Engineer: This site mixes exposed backbone and hydrophobic side chains with charges of both signs, so a binder must cover the greasy parts without stranding the polar ones. The target is an aminoacyl-tRNA synthetase class I anticodon-binding domain-containing protein from Thermoleophilia.

Its sequence is: MDSDAPVRLARAREALAGVEPFDGDHVEAVLRTLPDELGVKGKQVFQPIRVAISGGTVSPGIFESLAALGRDESLARIDAALERAGSSAGATRGDA

The starting minibinder, 63 residues long, is: DEEYYENEFSRKDILEELKKLMPGAEEIEKMGLSFSELIKVYLIAVKFPGYSAFQILIYYLKN

Predicted starting complex, target first:
Amino acid sequence: MDSDAPVRLARAREALAGVEPFDGDHVEAVLRTLPDELGVKGKQVFQPIRVAISGGTVSPGIFESLAALGRDESLARIDAALERAGSSAGATRGDA
Amino acid sequence: DEEYYENEFSRKDILEELKKLMPGAEEIEKMGLSFSELIKVYLIAVKFPGYSAFQILIYYLKN
């Protein structure tokens, strides 16, 4: 991911927090506004979210995944990813 | 410009990933879960690496 991925993930977190109802259609509608808002391509918004909720850049469908998790779990995973990005700025990621 | 499709698992992909994530993944396949249900099981499994299919299923059924 590029160096701005945590910034875009944080913005997505804000957007997702306000989605009601938290289903695939409403989640998709909100998230699809973000690429234009941020001046980036869609995958630059969606890939960080995908990594946050699934651990990889290849995963099940992102909107279906968020809906399946529900708001609280989705935000919790995004928050954990943001904490790792902040705390791992100078740390090791020794997955070998 | 929604390019996220390029990075999405099919049903077969999810089952292959579950075999990597947990002992007993065959039990998940035998349940005949819908695609949406498989997605949820997968997302639980990635949160709890090393947990067995039985443990993941208990969590899934409670949530």
């Amino acid at each position: 991911m590029d160096s701005d991925a945590p910034v875009r993930l944080a913005r997505a977190r804000e957007a997702l927090a306000g989605v009601e109802p938290f289903d695939g259609d409403h989640v998709e509608a909100v998230l699809r506004t973000l690429p234009d808002e941020l001046g980036v391509k869609g995958k630059q918004v969606f890939q960080p979210i995908r990594v946050a909720i699934s651990g990889g850049t290849v995963s099940p469908g992102i909107f279906e995944s968020l809906a399946a998790l529900g708001r609280d779990e989705s935000l919790a995973r995004i928050d954990a990813a943001l904490e790792r990005a902040g705390s791992s700025a100078g740390a090791t990621r020794g997955d070998a | 410009d929604e390019e996220y499709y390029e990075n999405e698992f099919s049903r077969k992909d999810i089952l292959e990933e579950l075999k990597k994530l947990m002992p007993g993944a065959e039990e998940i396949e035998k349940m005949g879960l819908s695609f949406s249900e498989l997605i949820k099981v997968y997302l639980i499994a990635v949160k709890f690496p090393g947990y067995s299919a039985f443990q993941i299923l208990i969590y899934y059924l409670k949530n």

Analyst: Every structure and binding outcome here is a computer prediction, not a measurement. Initially, binder loop residues N7 and F9 make backbone hydrogen bonds with target S59. On the binder's third helix, L43 rests against target S54, S65 and L69, and K47 forms a salt bridge with target E73. Each round is judged against the baseline, the best design so far.

Engineer: How does N7K/F9I/K47F compare with the starting design in affinity?

Analyst: It is predicted to fall short. The mutations alter both loop residues that pair with target S59 and remove the charge facing target E73. No reliable pose emerges, so the new contacts are unknown and no single mutation can be blamed.

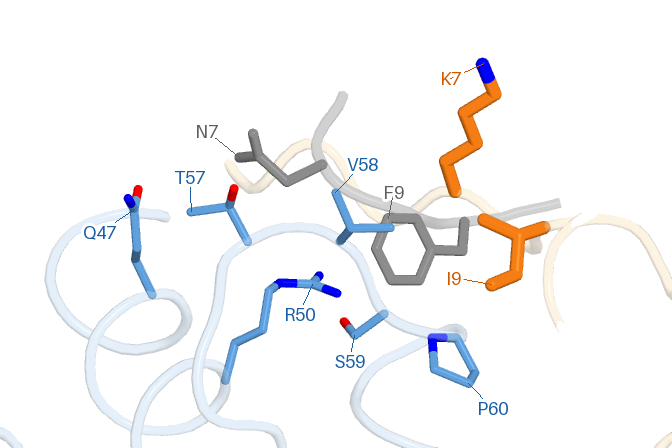
F9I and N7K near target R50, V58, S59 and P60, with old side chains in gray, new ones in orange and target residues in blue. Dashes in these pictures mark polar contacts in a single prediction; the text follows the consensus of the predictions, so the two can differ.

Engineer: Does N7L/L43V/K47E improve binding?

Analyst: No, predicted binding declines sharply, with no dependable pose. The loop loses an amide, valine has less reach toward target L69, and glutamate would face the like charge of target E73. Any of these might contribute.

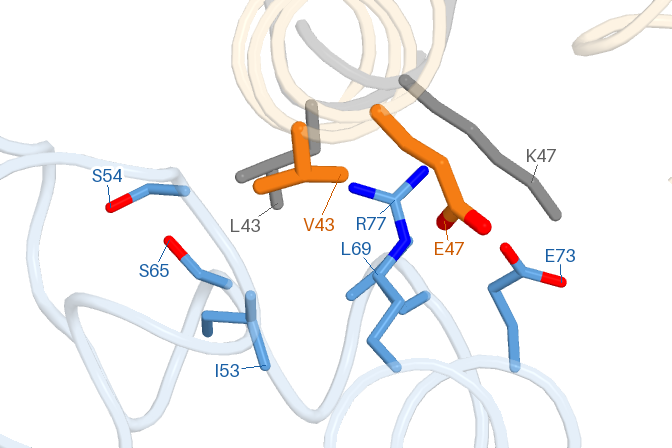
L43V and K47E beside target S54, S65, L69, E73 and R77.

Engineer: How does E2G/F9A/V46L stack up against the baseline?

Analyst: Behind it, as modelled. Binder E2 has no steady contact, while F9 covers target V58, S59 and P60, and binder V46 meets target S54. Alanine probably gives up much of the ring's packing, though the variant's placement is too uncertain to tell.

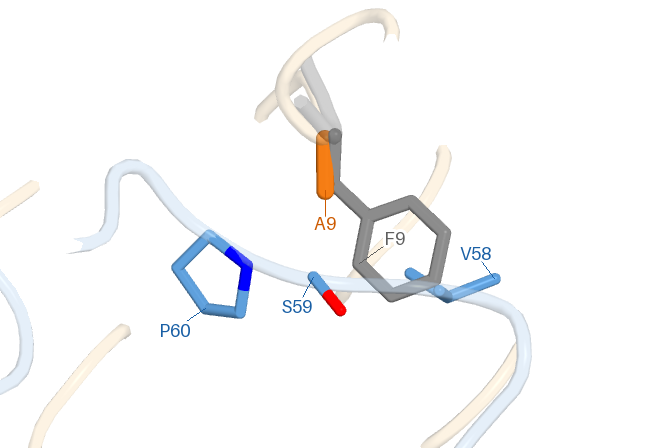
F9A beside target V58, S59 and P60.

Engineer: Does N7Y weaken the interaction?

Analyst: No, the predicted interaction is essentially unaffected. This loop position keeps its backbone bond to target S59, trades packing on target V58 for Q47, and adds a backbone hydrogen bond to target R50. The changes seem to balance, and the starting design remains the baseline.

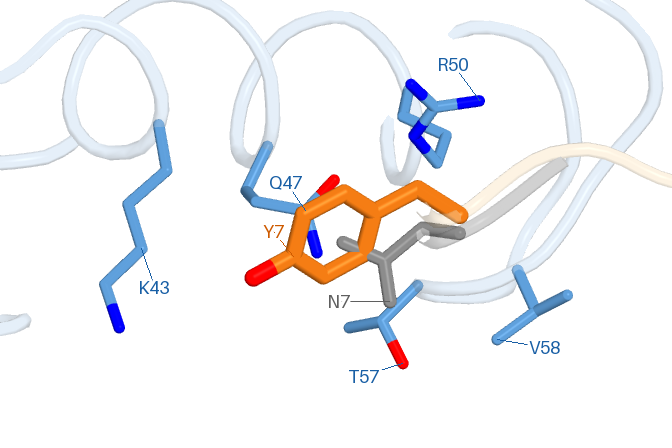
N7Y near target Q47, R50, T57 and V58.

Engineer: With E8D/F9L/L15E, is binding tightened or loosened?

Analyst: Tightened, by the look of the prediction. In the binder loop, D8 keeps the contact with target G61 and adds a salt bridge to target R50, while L9 preserves the contacts of phenylalanine. Position 15, on the binder's first helix, stays off the interface, and binder Y4 gains packing against target R32 and G42. The salt bridge is a plausible contributor, but this round cannot separate the mutations. All three carry forward.

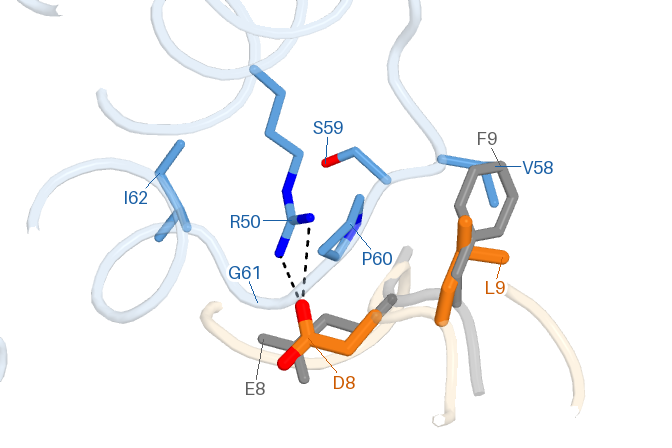
F9L and E8D beside target R50, V58, S59, P60 and G61.

Engineer: What happens to affinity when D13E/F35M/Y59K is introduced?

Analyst: Predicted affinity rises, and this becomes the baseline. The positions lie on the binder's first, third and fourth helices, and none steadily touches the target before or after. The contacts don't explain the gain.

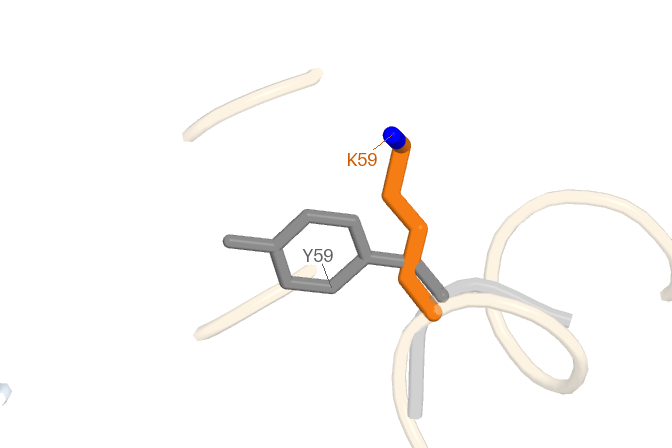
Y59K on the binder, with no target residue near enough to draw.

Engineer: How does D8E compare with that baseline?

Analyst: It falls short in predicted affinity. Glutamate still meets target G61, but loses the salt bridge to target R50 and lies near the negative charge of target E64. The two acids differ by just one methylene, which suggests that side-chain length decides whether the charge finds a partner or a repulsion. D8 stays.

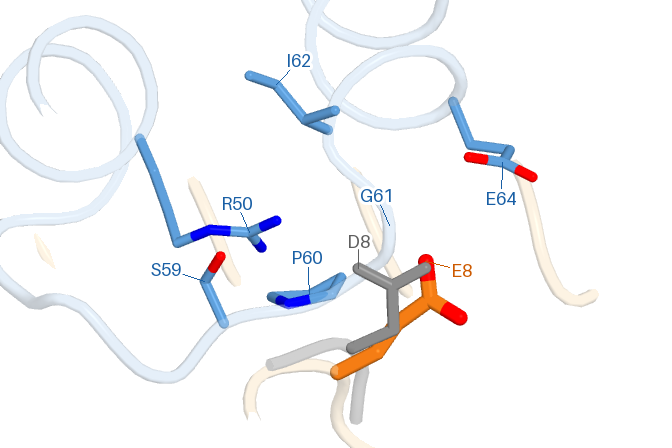
D8E near target R50, G61 and E64.

Engineer: Does S36V improve binding?

Analyst: No, computed binding declines. Serine and valine alike only graze target A68 from the third helix. Elsewhere, binder N7 loses its packing against target V58, but the local contacts offer no clear cause.

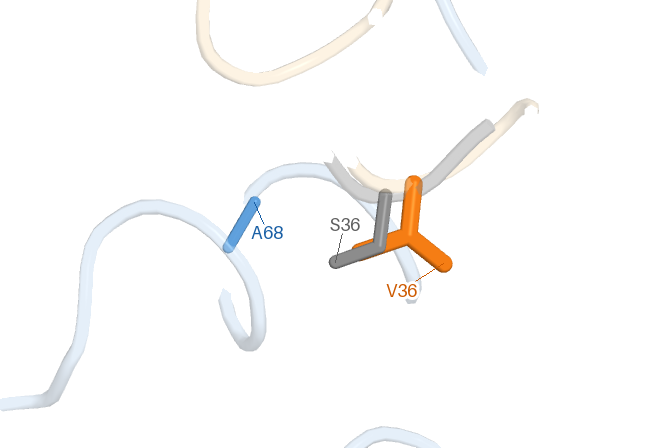
S36V beside target A68.

Engineer: How does Y5W/V46N/K47Y stack up?

Analyst: Far behind the baseline in the prediction. In the loop, W5 lies against target R32 and F63 but lacks tyrosine's hydrogen bond to that arginine. On the third helix, N46 replaces packing on target S54 with a hydrogen bond to its backbone, and Y47 still touches target R77 but forfeits the bridge to target E73. Binder N7 and L43 also lose contact with target V58 and I53, respectively. The new interactions apparently fail to repay the losses.

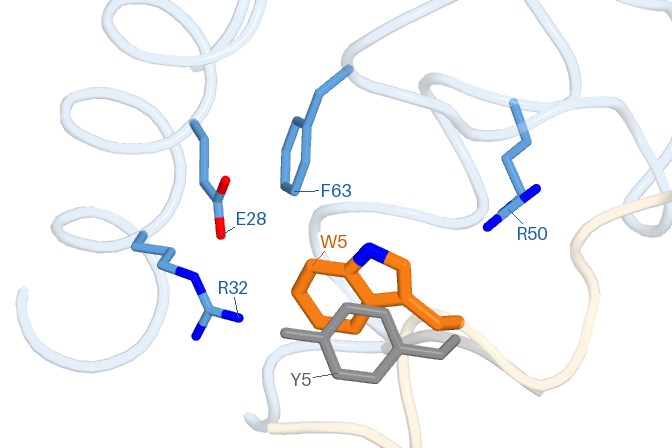
Y5W near target E28, R32, R50 and F63.

Engineer: Does L43F weaken the interaction?

Analyst: Yes, it is predicted to weaken it greatly. The ring reaches target I53, S54, S65 and L69, as leucine does, but packing replaces the backbone hydrogen bond to target R77. Binder I39 gains contact with target A68, while binder V46 leaves target S54 and binder Y5 loses its bond to target R32. I infer that the extra bulk disturbs the helix's seating, so being hydrophobic is not enough here.

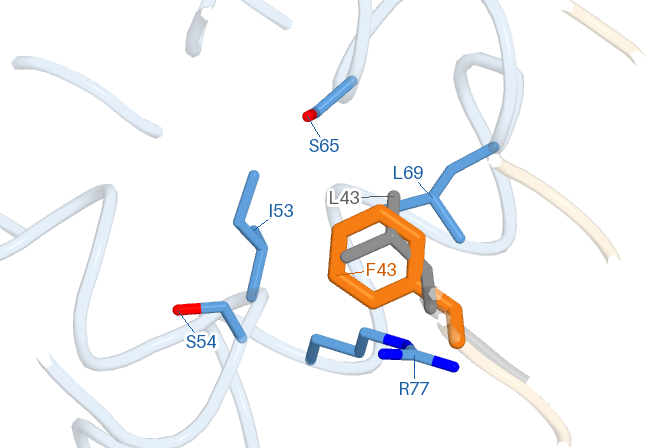
L43F among target I53, S54, S65, L69 and R77.

Engineer: With L9I/S36A/I39L, is binding tightened or loosened?

Analyst: Much loosened, as modelled. Binder I9 keeps the backbone bond to target S59 but no longer reaches target V58. On the third helix, L39 keeps target P60 and exchanges target S65 for E64 and A68, while binder position 36 remains marginal. Leucine and isoleucine are isomers, so branching may matter, though neither swap is isolated.

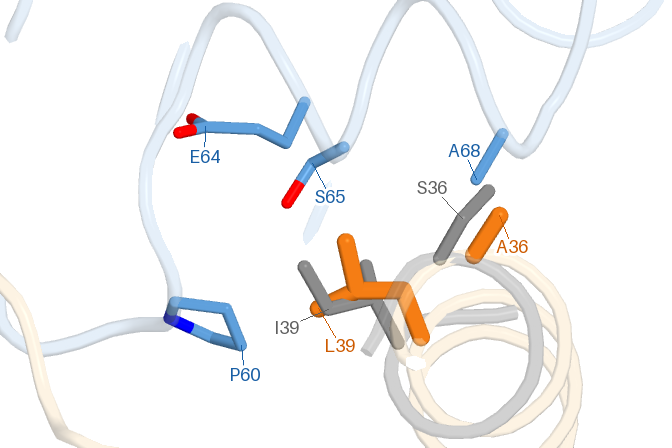
I39L and S36A beside target P60, E64, S65 and A68.

Engineer: What happens to affinity with D8E/S36N/L43D?

Analyst: Expected affinity falls steeply, and no trustworthy pose is found. The mutations lengthen the acid that pairs with target R50, alter a glancing contact with target A68, and put a charge where leucine meets target I53 and L69. Their shares of the loss are unresolved.

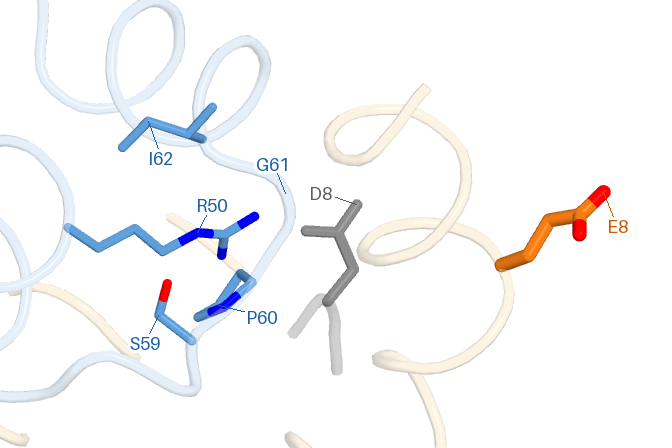
D8E near target R50, P60 and G61, with the variant laid onto the earlier design's pose.

Engineer: How does L43D alone compare with the baseline?

Analyst: It is predicted to fall far short, again without a reliable pose. Leucine nestles among target I53, S54, S65 and L69. Aspartate is shorter and costly to strip of water, so it probably sacrifices packing while burying a charge. This mutation alone could account for the previous round's drop.

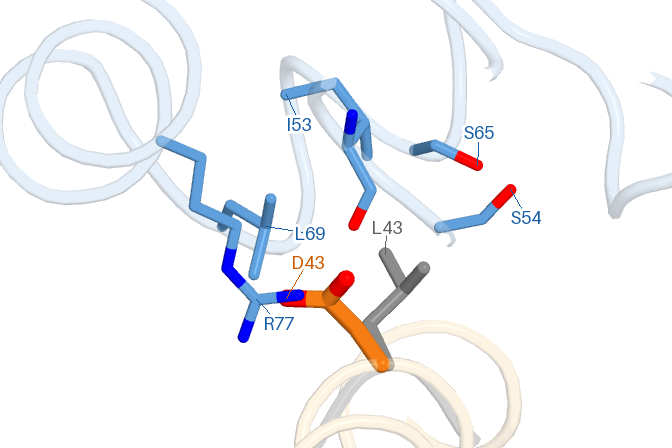
L43D among target I53, S54, S65, L69 and R77, with the variant laid onto the earlier design's pose.

Engineer: Does E3Y improve binding?

Analyst: Yes, predicted binding improves. Glutamate at this loop position only brushes target K41 and K43. Tyrosine settles against target F46, I62 and F63, and hydrogen-bonds to target R50 and the backbone of target I62. A ring with a polar tip seems well suited to a hydrophobic patch edged by hydrogen-bonding groups. Nearby, binder Y4 gives up target G42 and F46, and binder N7 trades packing on target V58 for a backbone bond to target R50. E3Y joins the baseline.

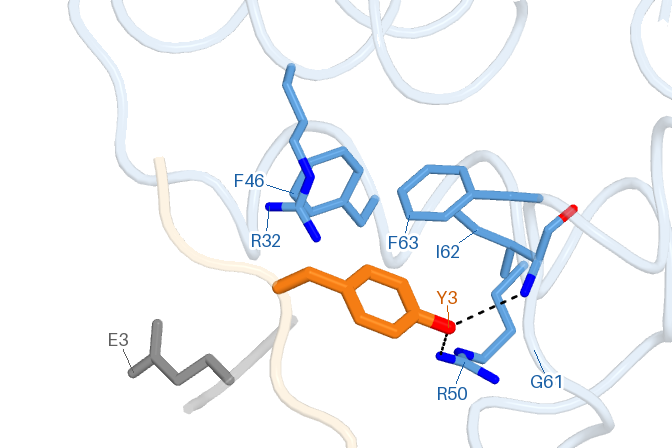
E3Y beside target F46, R50, I62 and F63, with the old binder laid onto the new pose.

Engineer: How does Y4E/L9F/L43Y stack up?

Analyst: Behind the baseline, as computed. Binder position 4 moves from skimming target R50 to resting on target K43, and binder F9 keeps leucine's contacts. Binder Y43 gains target P60 and a hydrogen bond to target S65, but loses target S54 and the backbone bond to target R77. Its helix neighbours change too: I39 swaps target S65 for E64, and binder V46 leaves target S54. Binder N7 also loses a bond to target T57. The pattern recalls L43F and suggests that a ring fits poorly, though the other mutations may contribute.

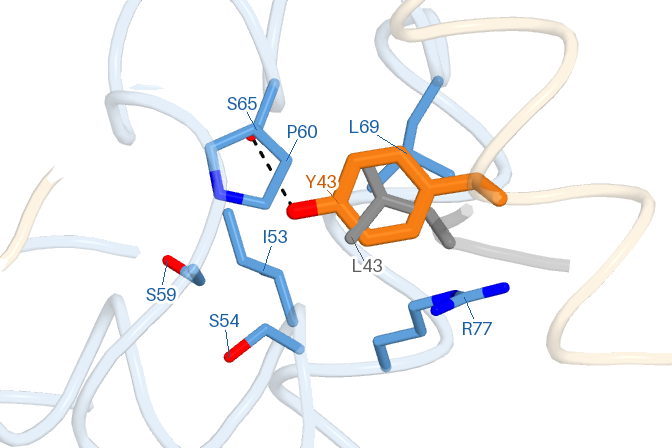
L43Y among target S54, P60, S65, L69 and R77.

Engineer: Does D8F/L9Y/V46L weaken the interaction?

Analyst: Yes, the modelled interaction is far weaker. Both new loop rings touch only target P60, and the salt bridge to target R50 and position 9's backbone bond to target S59 are gone. Binder L46 still meets target S54 and binder N7 regains target V58, but binder Y3 loses target I62 and F63. The larger residues may disrupt the loop's alignment.

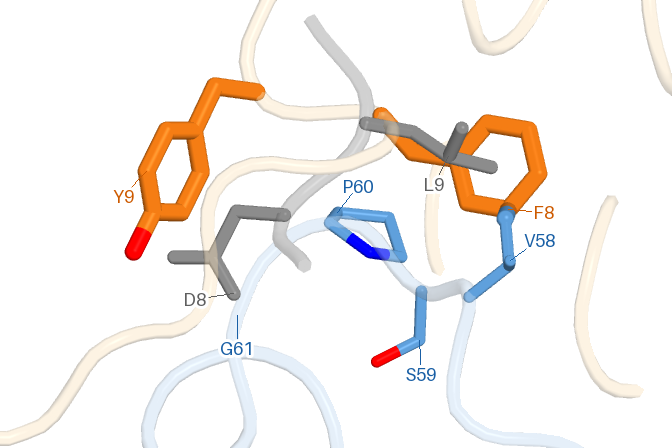
D8F and L9Y near target V58, S59, P60 and G61, with the old binder laid onto the new pose.

Engineer: With Y3E/N7D/L9F, is binding tightened or loosened?

Analyst: Loosened, going by the prediction. Binder E3 replaces all of tyrosine's contacts with a hydrogen bond to the backbone of target G42. Binder D7 gains a salt bridge with target K43, binder Y4 picks up target F46 and R50, and position 9 keeps its partners. These gains presumably cannot make up for the missing tyrosine.

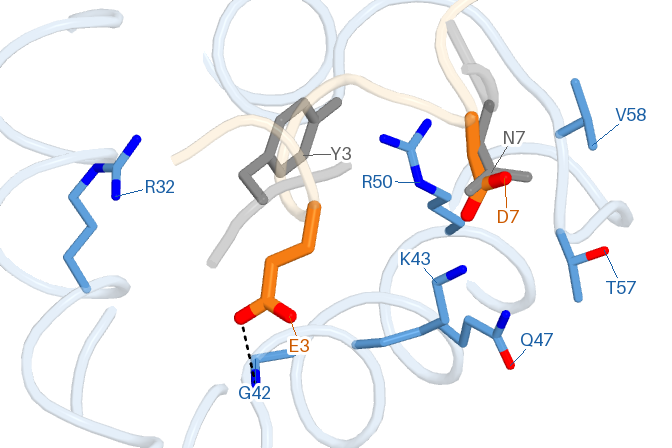
N7D and Y3E near target G42, K43, R50 and V58.

Engineer: What happens to affinity when D8E is introduced with binder Y3 in place?

Analyst: Computed affinity falls. Once more the longer acid loses target R50 and sits near target E64. Binder N7 recovers target V58, but binder Y3 lets go of target I62 and F63, so aspartate may also help position the neighbouring loop.

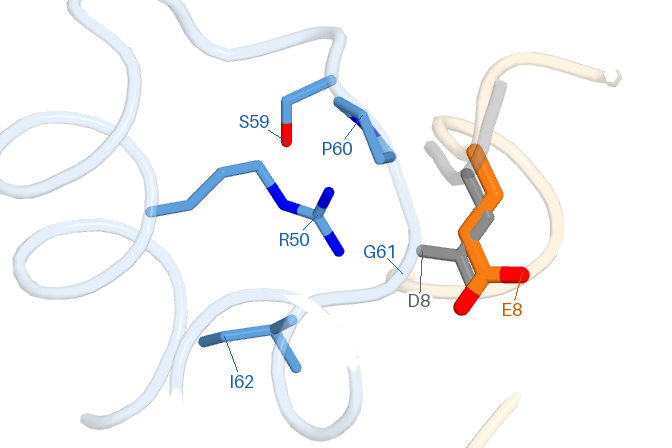
D8E beside target R50, G61 and I62.

Engineer: How does Y3K/Y5V/L9T compare with the baseline?

Analyst: It falls far short in predicted affinity, and the pose shifts. Binder K3 leaves the hydrophobic patch for the like charge of target R32, and position 5 loses its faint touch on that arginine. Binder T9 hydrogen-bonds to the backbone of target S59 but lacks leucine's packing, while binder N7 loses its bonds to target R50, T57 and S59. New contacts from binder Y4 to target F46, and binder E17 to target T57 and V58, seem insufficient to replace the loop's hold.

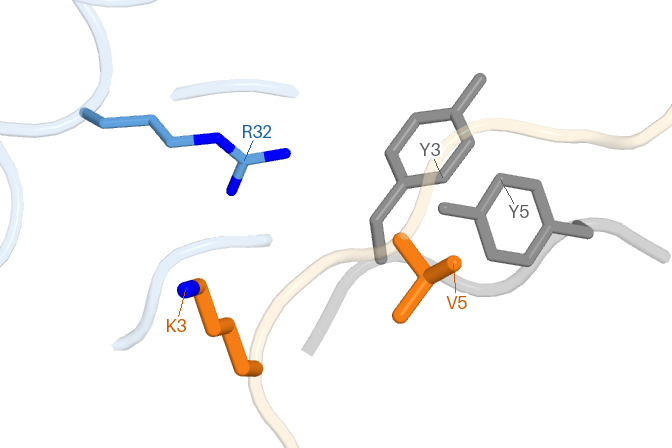
Y3K and Y5V near target R32, with the old binder laid onto the new pose.

Engineer: Which design is best overall?

Analyst: The one carrying E3Y/E8D/F9L/D13E/L15E/F35M/Y59K. It is predicted to bind far better than the start, with a confidently modelled interface.

Its sequence is: DEYYYENDLSRKEIEEELKKLMPGAEEIEKMGLSMSELIKVYLIAVKFPGYSAFQILIKYLKN

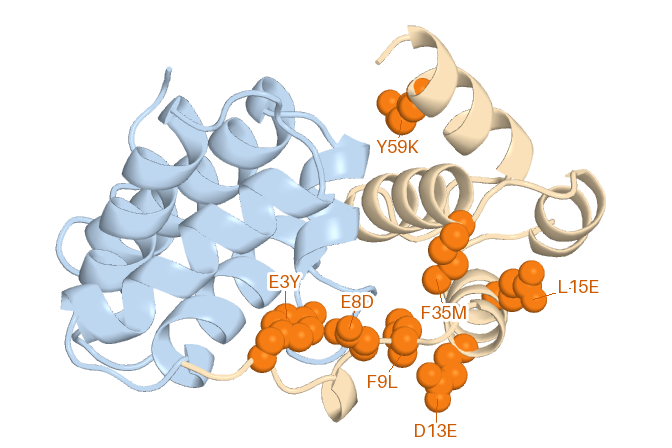
The final complex, with the target in pale blue, the binder in pale orange and side chains that differ from the start as orange spheres.

Engineer: What does this target want from a binder?

Analyst: The predictions favor a loop and a helix working together. In the binder loop, they favor tyrosine at 3 against target F46, I62 and F63, and aspartate at 8 to pair with target R50, both supported by single mutations. Positions 7 and 9 supply backbone bonds to target S59. Position 7 accepts asparagine or tyrosine, and leucine suits the packing at 9, although that position is never changed alone.

On the third helix, they favor leucine at 43, against target S54, S65 and L69. Binder I39 and V46 add aliphatic packing and K47 pairs with target E73, though evidence for these comes from combined mutations. Binder I14 and Y42 on target P60, and binder K40 on target A68, are untested.

The clearest things to avoid for predicted binding are a ring or an acid at binder position 43 and the longer acid at 8. Combinations that remove the tyrosine at 3 or break the loop's backbone pairing also fare poorly.